This site on a YdhG-like domain-containing protein from Bacteroidota poses a mixed chemical problem. Tyrosine rings and an isoleucine lie beside polar side chains and loops bearing lysine and glycine, so a binder must cover nonpolar surface without stranding polar groups. The binder is a nanobody, numbered sequentially along its chain. All structures and outcomes here are computed, and none has been tested experimentally.

Target: MERTKPESTDQYIAGYPDDVQKLLSQIRAAIRKAAPDAEEVISYGIPAFHYKGYYLIYFAGYKNHVSVYPAPRENVEFKEQLSLYKGGKGTVQFPIDKPLPLTLITRIVKFRMKENEARADKKKK

Starting nanobody: EVQLVESGGGLVQAGGFLRLSCELRGSTFEDYFMAWFRQAPGKEREFVAGMLFFGSLAEFVKGRFTISRDNAKSTVYLQMSSLKPEDTAIYFCARIDADYKITDLDRADYWGRGTQVTVSS

The predicted pose of the binder on its target:
């Protein structure tokens, strides 16, 4: 394989145009603020965070949008707000020409933290 | 209805090449990690290659296979060269589930029906 995967989130973000870099940096900051104990890594060739022994969230840039994974589209607390955005099962597309819904992103991260905590607690017991 | 449609398999001599295609229908495509697995008769299904932005290859195919995708056509490809008889298998396309608590390359929510690759010596 001739292509080089990014080795860090900084390297990943630096590969985008300035407007996308700003959005990706906003997502990264929101995740770090919500989950300061999460470990930042590269997985699938994109930035990811680990929390409590499980993957917490991924994010990525595209030509016309940025995304976070997973998007809990089937969860009643998120279903209505996520329906405003394109995407499929577990995905969501935030247009690059509009401000990010950082409160929604933060809510997703905190929801995922609780899921990881519950999963980690079950393994201890 | 979400469907994965593989094509491009066939019979080829050792040292030959094939290009497999897999089209995802009924779903967004760009945001999904797409993967190829293979299974010989009586064996466990094993990972061959996967891709979101960059390709990841199983060690046993590095240098011989290349994975690529065309998001406009909702299609992922597996270019196979220097084929060996031990590459004989049914090759399956998979879309990796992004909506579960553990996001792992081995976790598929949709599978294709597979395409047969037979490499004769």
């Amino acid at each position: 394989m001739e292509r080089t995967k990014p080795e860090s989130t900084d390297q990943y973000i630096a590969g985008y145009p300035d407007d996308v870099q700003k959005l990706l940096s906003q997502i990264r900051a929101a995740i770090r603020k919500a989950a300061p104990d999460a470990e930042e890594v590269i997985s699938y060739g994109i930035p990811a965070f680990h929390y409590k022994g499980y993957y917490l969230i991924y994010f990525a840039g595209y030509k016309n949008h940025v995304s976070v994974y997973p998007a809990p589209r089937e969860n009643v607390e998120f279903k209505e707000q996520l329906s405003l955005y394109k995407g499929g099962k577990g995905t969501v597309q935030f247009p690059i020409d509009k401000p990010l819904p950082l409160t929604l992103i933060t809510r997703i991260v905190k929801f995922r933290m609780k899921e990881n905590e519950a999963r980690a607690d079950k393994k201890k017991k | 209805e979400v469907q994965l449609v593989e094509s491009g398999g066939g019979l080829v001599q050792a040292g030959g090449f094939l290009r497999l295609s897999c089209e995802l229908r009924g779903s967004t495509f760009e945001d999904y990690f797409m993967a190829w697995f293979r299974q010989a008769p009586g064996k466990e299904r094993e990972f061959v290659a996967g891709m979101l932005f960059f390709g990841s290859l199983a060690e046993f195919v590095k240098g011989r296979f290349t994975i690529s995708r065309d998001n406009a056509k909702s299609t992922v490809y597996l270019q196979m060269s220097s084929l060996k008889p031990e590459d004989t298998a049914i090759y399956f396309c998979a879309r990796i589930d992004a909506d579960y608590k553990i996001t792992d390359l081995d976790r598929a929510d949709y599978w294709g029906r597979g395409t047969q690759v037979t490499v004769s010596s």

Round 1 makes Phe53Ile in CDR2, which is expected to enhance affinity greatly. The phenylalanine lies against target Gly61 and Tyr62, whereas isoleucine keeps Tyr62 and reaches Tyr12 and Ile46. A branched aliphatic side chain probably fits this hydrophobic cluster better than a flat ring. Binder Asp31 also gains hydrogen bonds to target Ser67 and Tyr69, and the Gly55 backbone gains one to target Lys5. This becomes the baseline.

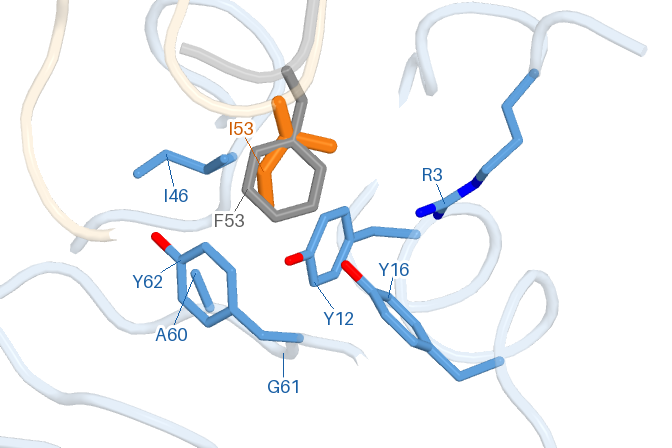
Phe53Ile near target Tyr12, Ile46 and Tyr62, with the old side chain gray, the new one orange and target residues blue. Each close-up shows one of several predicted models, with close polar atoms joined by dashes; some don't hold up in repeat predictions, and the text doesn't count them.

In round 2, Ile53Val/Gly55Glu/Ser56Ala is expected to reduce affinity. The shorter valine keeps target Ile46 and Tyr62 but trades Tyr12 for Met1. Glu55 only grazes target Lys5, losing the backbone hydrogen bond, while Ala56 still meets target Tyr44. Binder Asp31 also loses its new bonds. The cost cannot be assigned to one substitution, and the baseline stays.

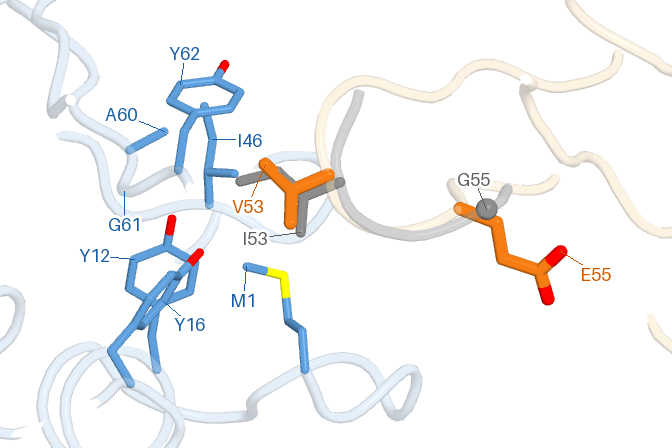
Ile53Val and Gly55Glu, with target Met1, Tyr12, Ile46 and Tyr62.

Round 3 tries Tyr32Lys/Phe54Tyr, and expected affinity falls sharply, with no reliable binding arrangement. In the baseline, CDR1's Tyr32 hydrogen-bonds to the backbone of target Lys89 and rests on Thr91, while Phe54 covers target Arg3 through Pro6, Tyr12 and Gly45. Lysine may be repelled by Lys89, or the added hydroxyl may crowd the site around position 54. Neither is kept.

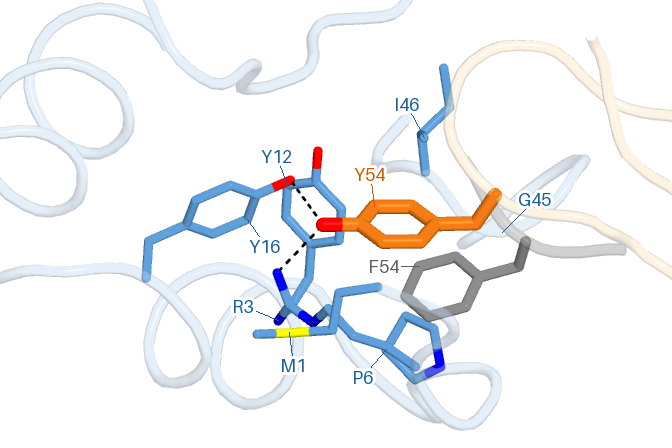
Phe54Tyr among target Arg3, Pro6, Tyr12 and Gly45.

Round 4, Asp109Glu in CDR3, leaves expected affinity about the same. The longer acid turns a glancing contact with target Lys89 into a salt bridge, but binder Tyr100 and Lys101 lose packing on target Arg119 and Tyr55, respectively. Those losses may cancel the gain, so Asp109 stays.

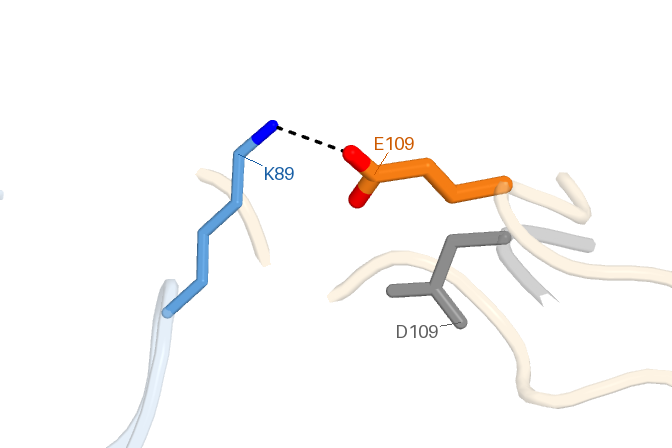
Asp109Glu beside target Lys89.

With Ala98Phe in round 5, predicted affinity hardly moves. Alanine sits on target Gly90, while the ring reaches Tyr44, Tyr58 and Tyr69. However, binder Asp97 loses its salt bridge to target Lys89, and Asp99 its packing there. Aromatic contact seems to be traded for contact with the lysine, and alanine is retained.

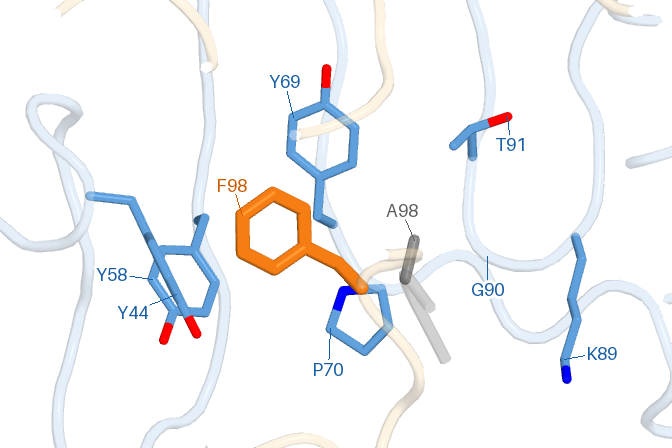
Ala98Phe with target Tyr44, Tyr58, Tyr69 and Gly90.

Round 6 pairs Phe54Leu/Ile102Gly and is expected to reduce affinity. Leucine keeps only target Arg3 and Pro6 from the ring's broad footprint. Glycine gives up the isoleucine's packing on target Tyr58 and Tyr69, and the hydrogen bonds gained in round 1 disappear. Both substitutions remove nonpolar surface, so either could be responsible. The baseline holds.

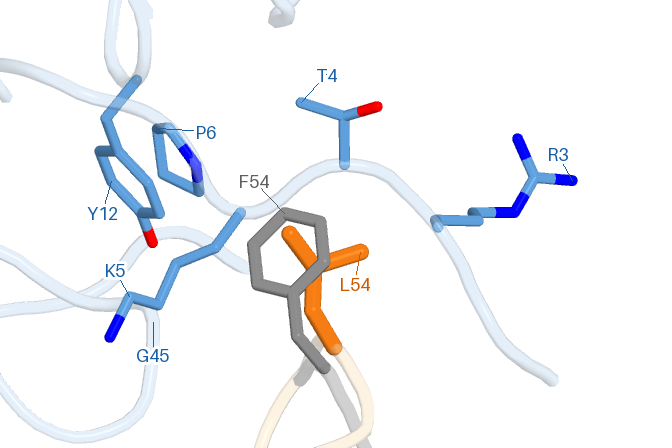
Phe54Leu against target Arg3 through Pro6, Tyr12 and Gly45.

Round 7 brings Thr103Met, with no appreciable change in expected affinity. Both side chains rest on target Tyr44, so the extra length finds no new partner. Binder Ile102 picks up Tyr44, but Asp31 loses its bonds to target Ser67 and Tyr69, and Asp99 its salt bridge to Lys89. Methionine is not adopted.

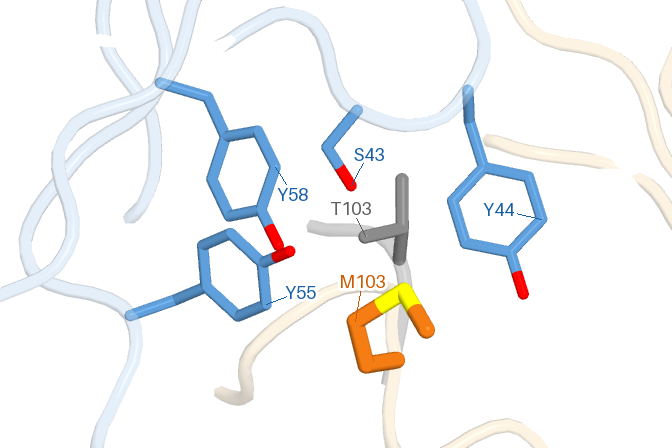
Thr103Met near target Tyr44 and Tyr58, with the old binder laid onto the new pose.

For round 8, Asp31Tyr/Gly55Tyr/Ala98Gln is expected to reduce affinity severely, and no dependable complex emerges. Baseline Asp31 hydrogen-bonds to target His65, Ser67, Tyr69 and Gln93, a network that a bulky phenol is unlikely to reproduce. That is a plausible cause, but larger side chains also replace binder Gly55, by target Lys5, and Ala98, by target Gly90. All are discarded.

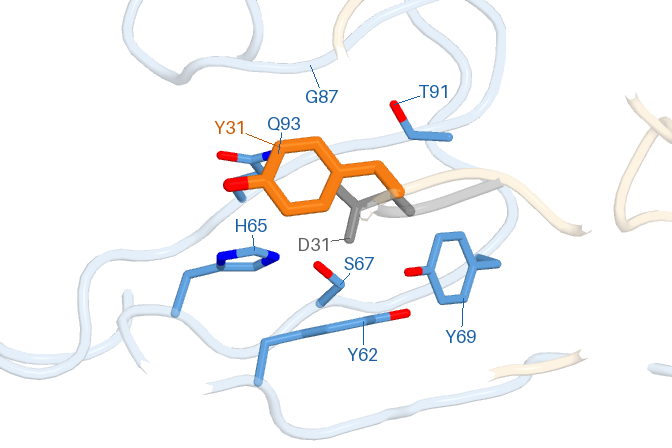
Asp31Tyr among target His65, Ser67, Tyr69 and Gln93, with the variant laid onto the earlier design's pose.

Round 9 introduces Thr103Tyr/Leu105Phe, and expected affinity stays level. Tyr103 adds target Tyr58 to its contact with Tyr44, and Phe105 settles against Tyr44, which leucine only brushes. Meanwhile, binder Asp99 loses its bonds to target Lys89 and the Gly90 backbone. Added rings again seem to cost polar contacts, and the baseline is unchanged.

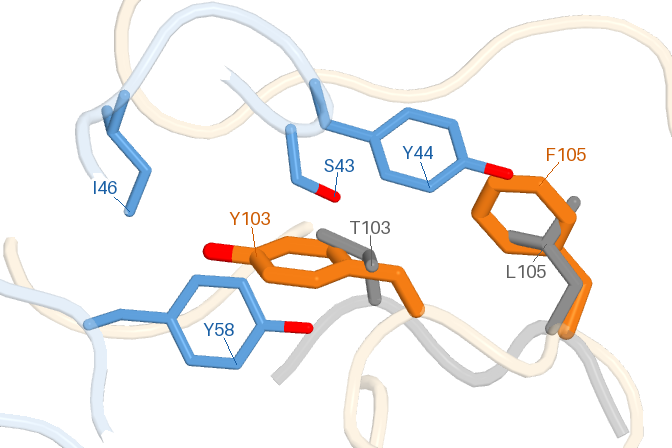
Thr103Tyr and Leu105Phe, with target Tyr44 and Tyr58.

Ser56Ile, in round 10, is predicted to be roughly neutral for affinity. Isoleucine leans on target Tyr44 as serine does, while neighboring Gly55 loses its backbone bond to target Lys5. Greater hydrophobicity brings no evident benefit here, so serine remains.

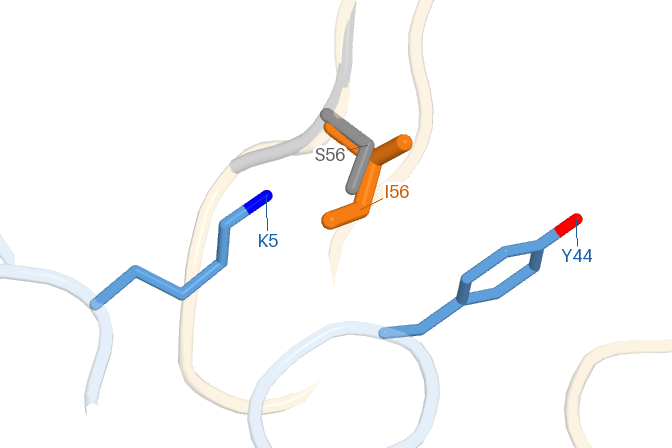
Ser56Ile with target Lys5 and Tyr44.

Round 11 combines Gly55Ala/Thr103Val, which is expected to enhance affinity. Ala55 preserves the backbone bond to target Lys5, and Val103 still meets target Tyr44. Binder Asp31 gains packing on target His65 but loses hydrogen bonds to Tyr69 and Gln93, and Ile53 loses target Tyr12. The contacts do not explain the gain, though alanine might stiffen CDR2. Both substitutions enter the baseline.

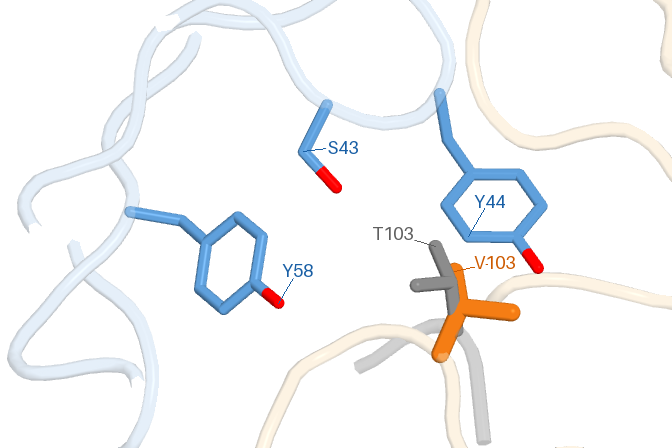
Thr103Val near target Ser43, Tyr44 and Tyr58.

In round 12, Arg95Thr/Tyr100Trp brings a large drop in expected affinity. Thr95 lacks even the arginine's faint contact with target Lys89. Tyr100 hydrogen-bonds to target Arg112 and Arg119, whereas tryptophan moves to Tyr44, Ile46, Tyr58, Tyr69 and Pro70. The new packing may not repay the lost bonds, or Arg95 may support the shape of CDR3. Neither is carried forward.

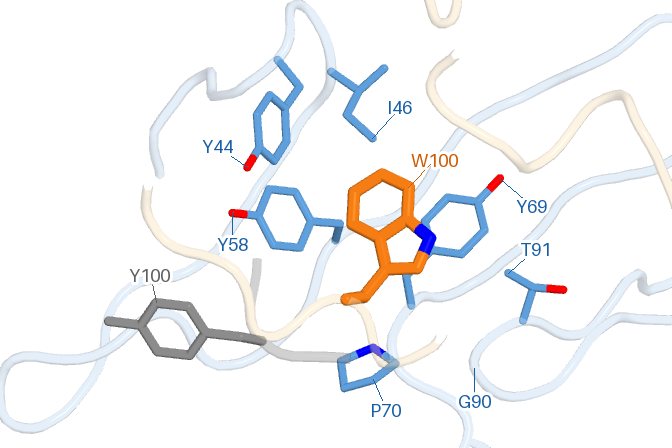
Tyr100Trp near target Tyr44, Ile46, Tyr58 and Tyr69, with the old binder laid onto the new pose.

Round 13 tests Asp31Leu/Tyr100Val/Leu105Ile, which is expected to reduce affinity greatly and yields no credible docking position. Leucine cannot replace the aspartate's hydrogen bonds to target His65 and Ser67, and valine lacks the tyrosine's reach toward target Arg119. Binder Leu105 only skims target Tyr44, making it a less likely cause. The baseline stands.

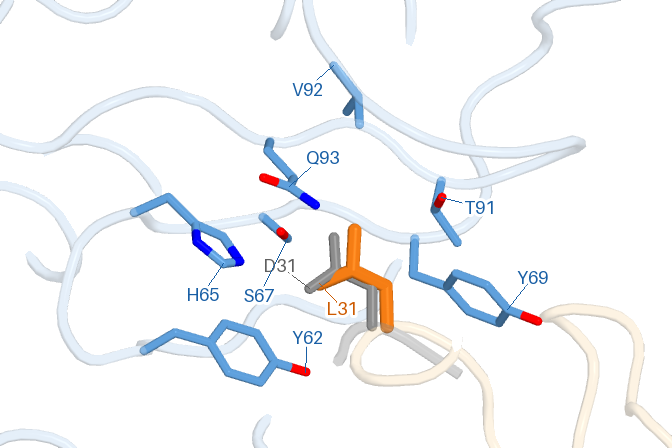
Asp31Leu among target His65, Ser67, Tyr69 and Gln93.

Round 14 applies Asp99Ser/Ile102Pro/Val103Thr, and expected affinity rises. Serine surrenders the salt bridge to target Lys89. Proline drops target Ile46 but keeps Tyr58 and Tyr69, and the restored threonine stays on Tyr44. Binder Asp31 regains its bond to target Gln93, while Asp97 and Ala98 gain packing on Lys89 and Tyr69, respectively. Proline may steady CDR3, although no substitution is isolated. This is the new baseline.

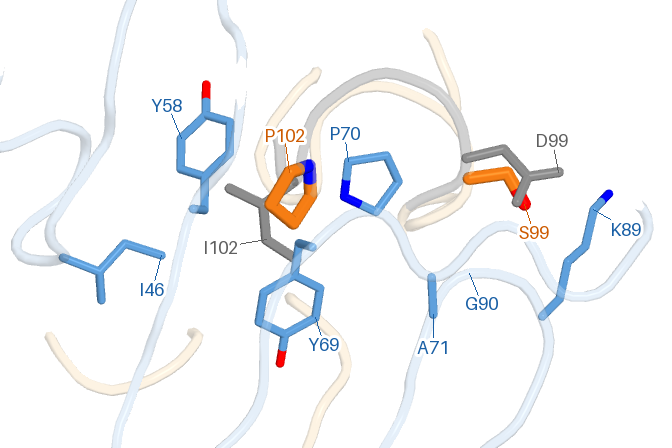
Ile102Pro and Asp99Ser, with target Tyr58, Tyr69, Pro70 and Lys89.

Round 15 makes Asp109Ser and is expected to reduce affinity. The slight contact with target Lys89 fades, and binder Ala98 slips off target Tyr69. Since glutamate is tolerated in round 4, negative charge here may attract the lysine or help hold the loop. Aspartate stays.

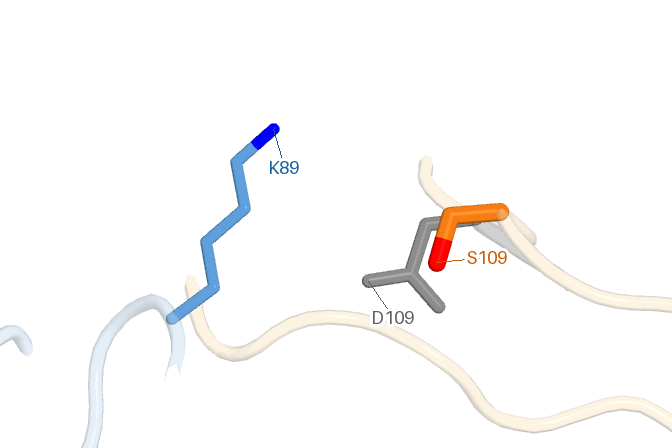
Asp109Ser beside target Lys89.

The best design is the round 14 baseline, carrying Phe53Ile/Gly55Ala/Asp99Ser/Ile102Pro. Its modelled interface is confident, and its expected affinity is far above that of the starting nanobody.

Final nanobody: EVQLVESGGGLVQAGGFLRLSCELRGSTFEDYFMAWFRQAPGKEREFVAGMLIFASLAEFVKGRFTISRDNAKSTVYLQMSSLKPEDTAIYFCARIDASYKPTDLDRADYWGRGTQVTVSS

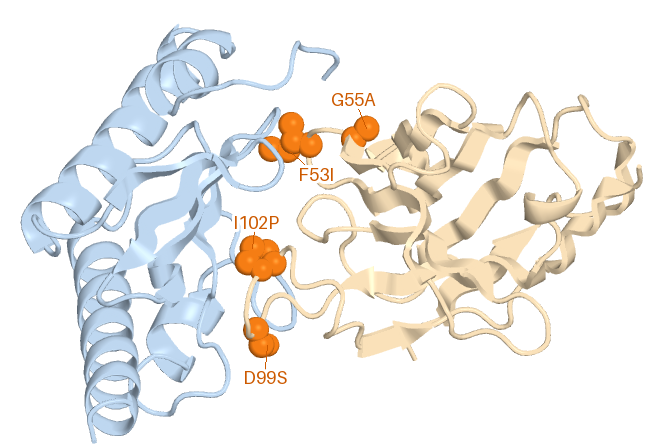
The whole final complex, with the target pale blue, the binder pale orange and side chains that differ from the start as orange spheres.

For this target, the predictions most clearly favor a branched hydrophobe, isoleucine, at binder position 53, against target Tyr12, Ile46 and Tyr62. They also favor Phe54 across the target's N-terminal loop and a small residue at 55 whose backbone bonds to Lys5. In CDR1, they favor Asp31 for the polar patch around target His65 and Gln93, and Tyr32 for the Lys89 backbone, though the evidence for positions 31, 32, 54 and 55 comes from combined substitutions.

In CDR3, the favored pattern is Asp97 paired with target Lys89, an acid at 109, and proline at 102 against target Tyr58 and Tyr69. The charge at 99 appears dispensable. Extra bulk at 56, 98, 103 or 105 brings no predicted gain around target Tyr44. Avoid removing the charge at 109, and be wary of hydrophobic replacements for Asp31, stripping nonpolar surface from 54 and 102, or replacing Tyr100, since each occurs only in designs with lower predicted affinity.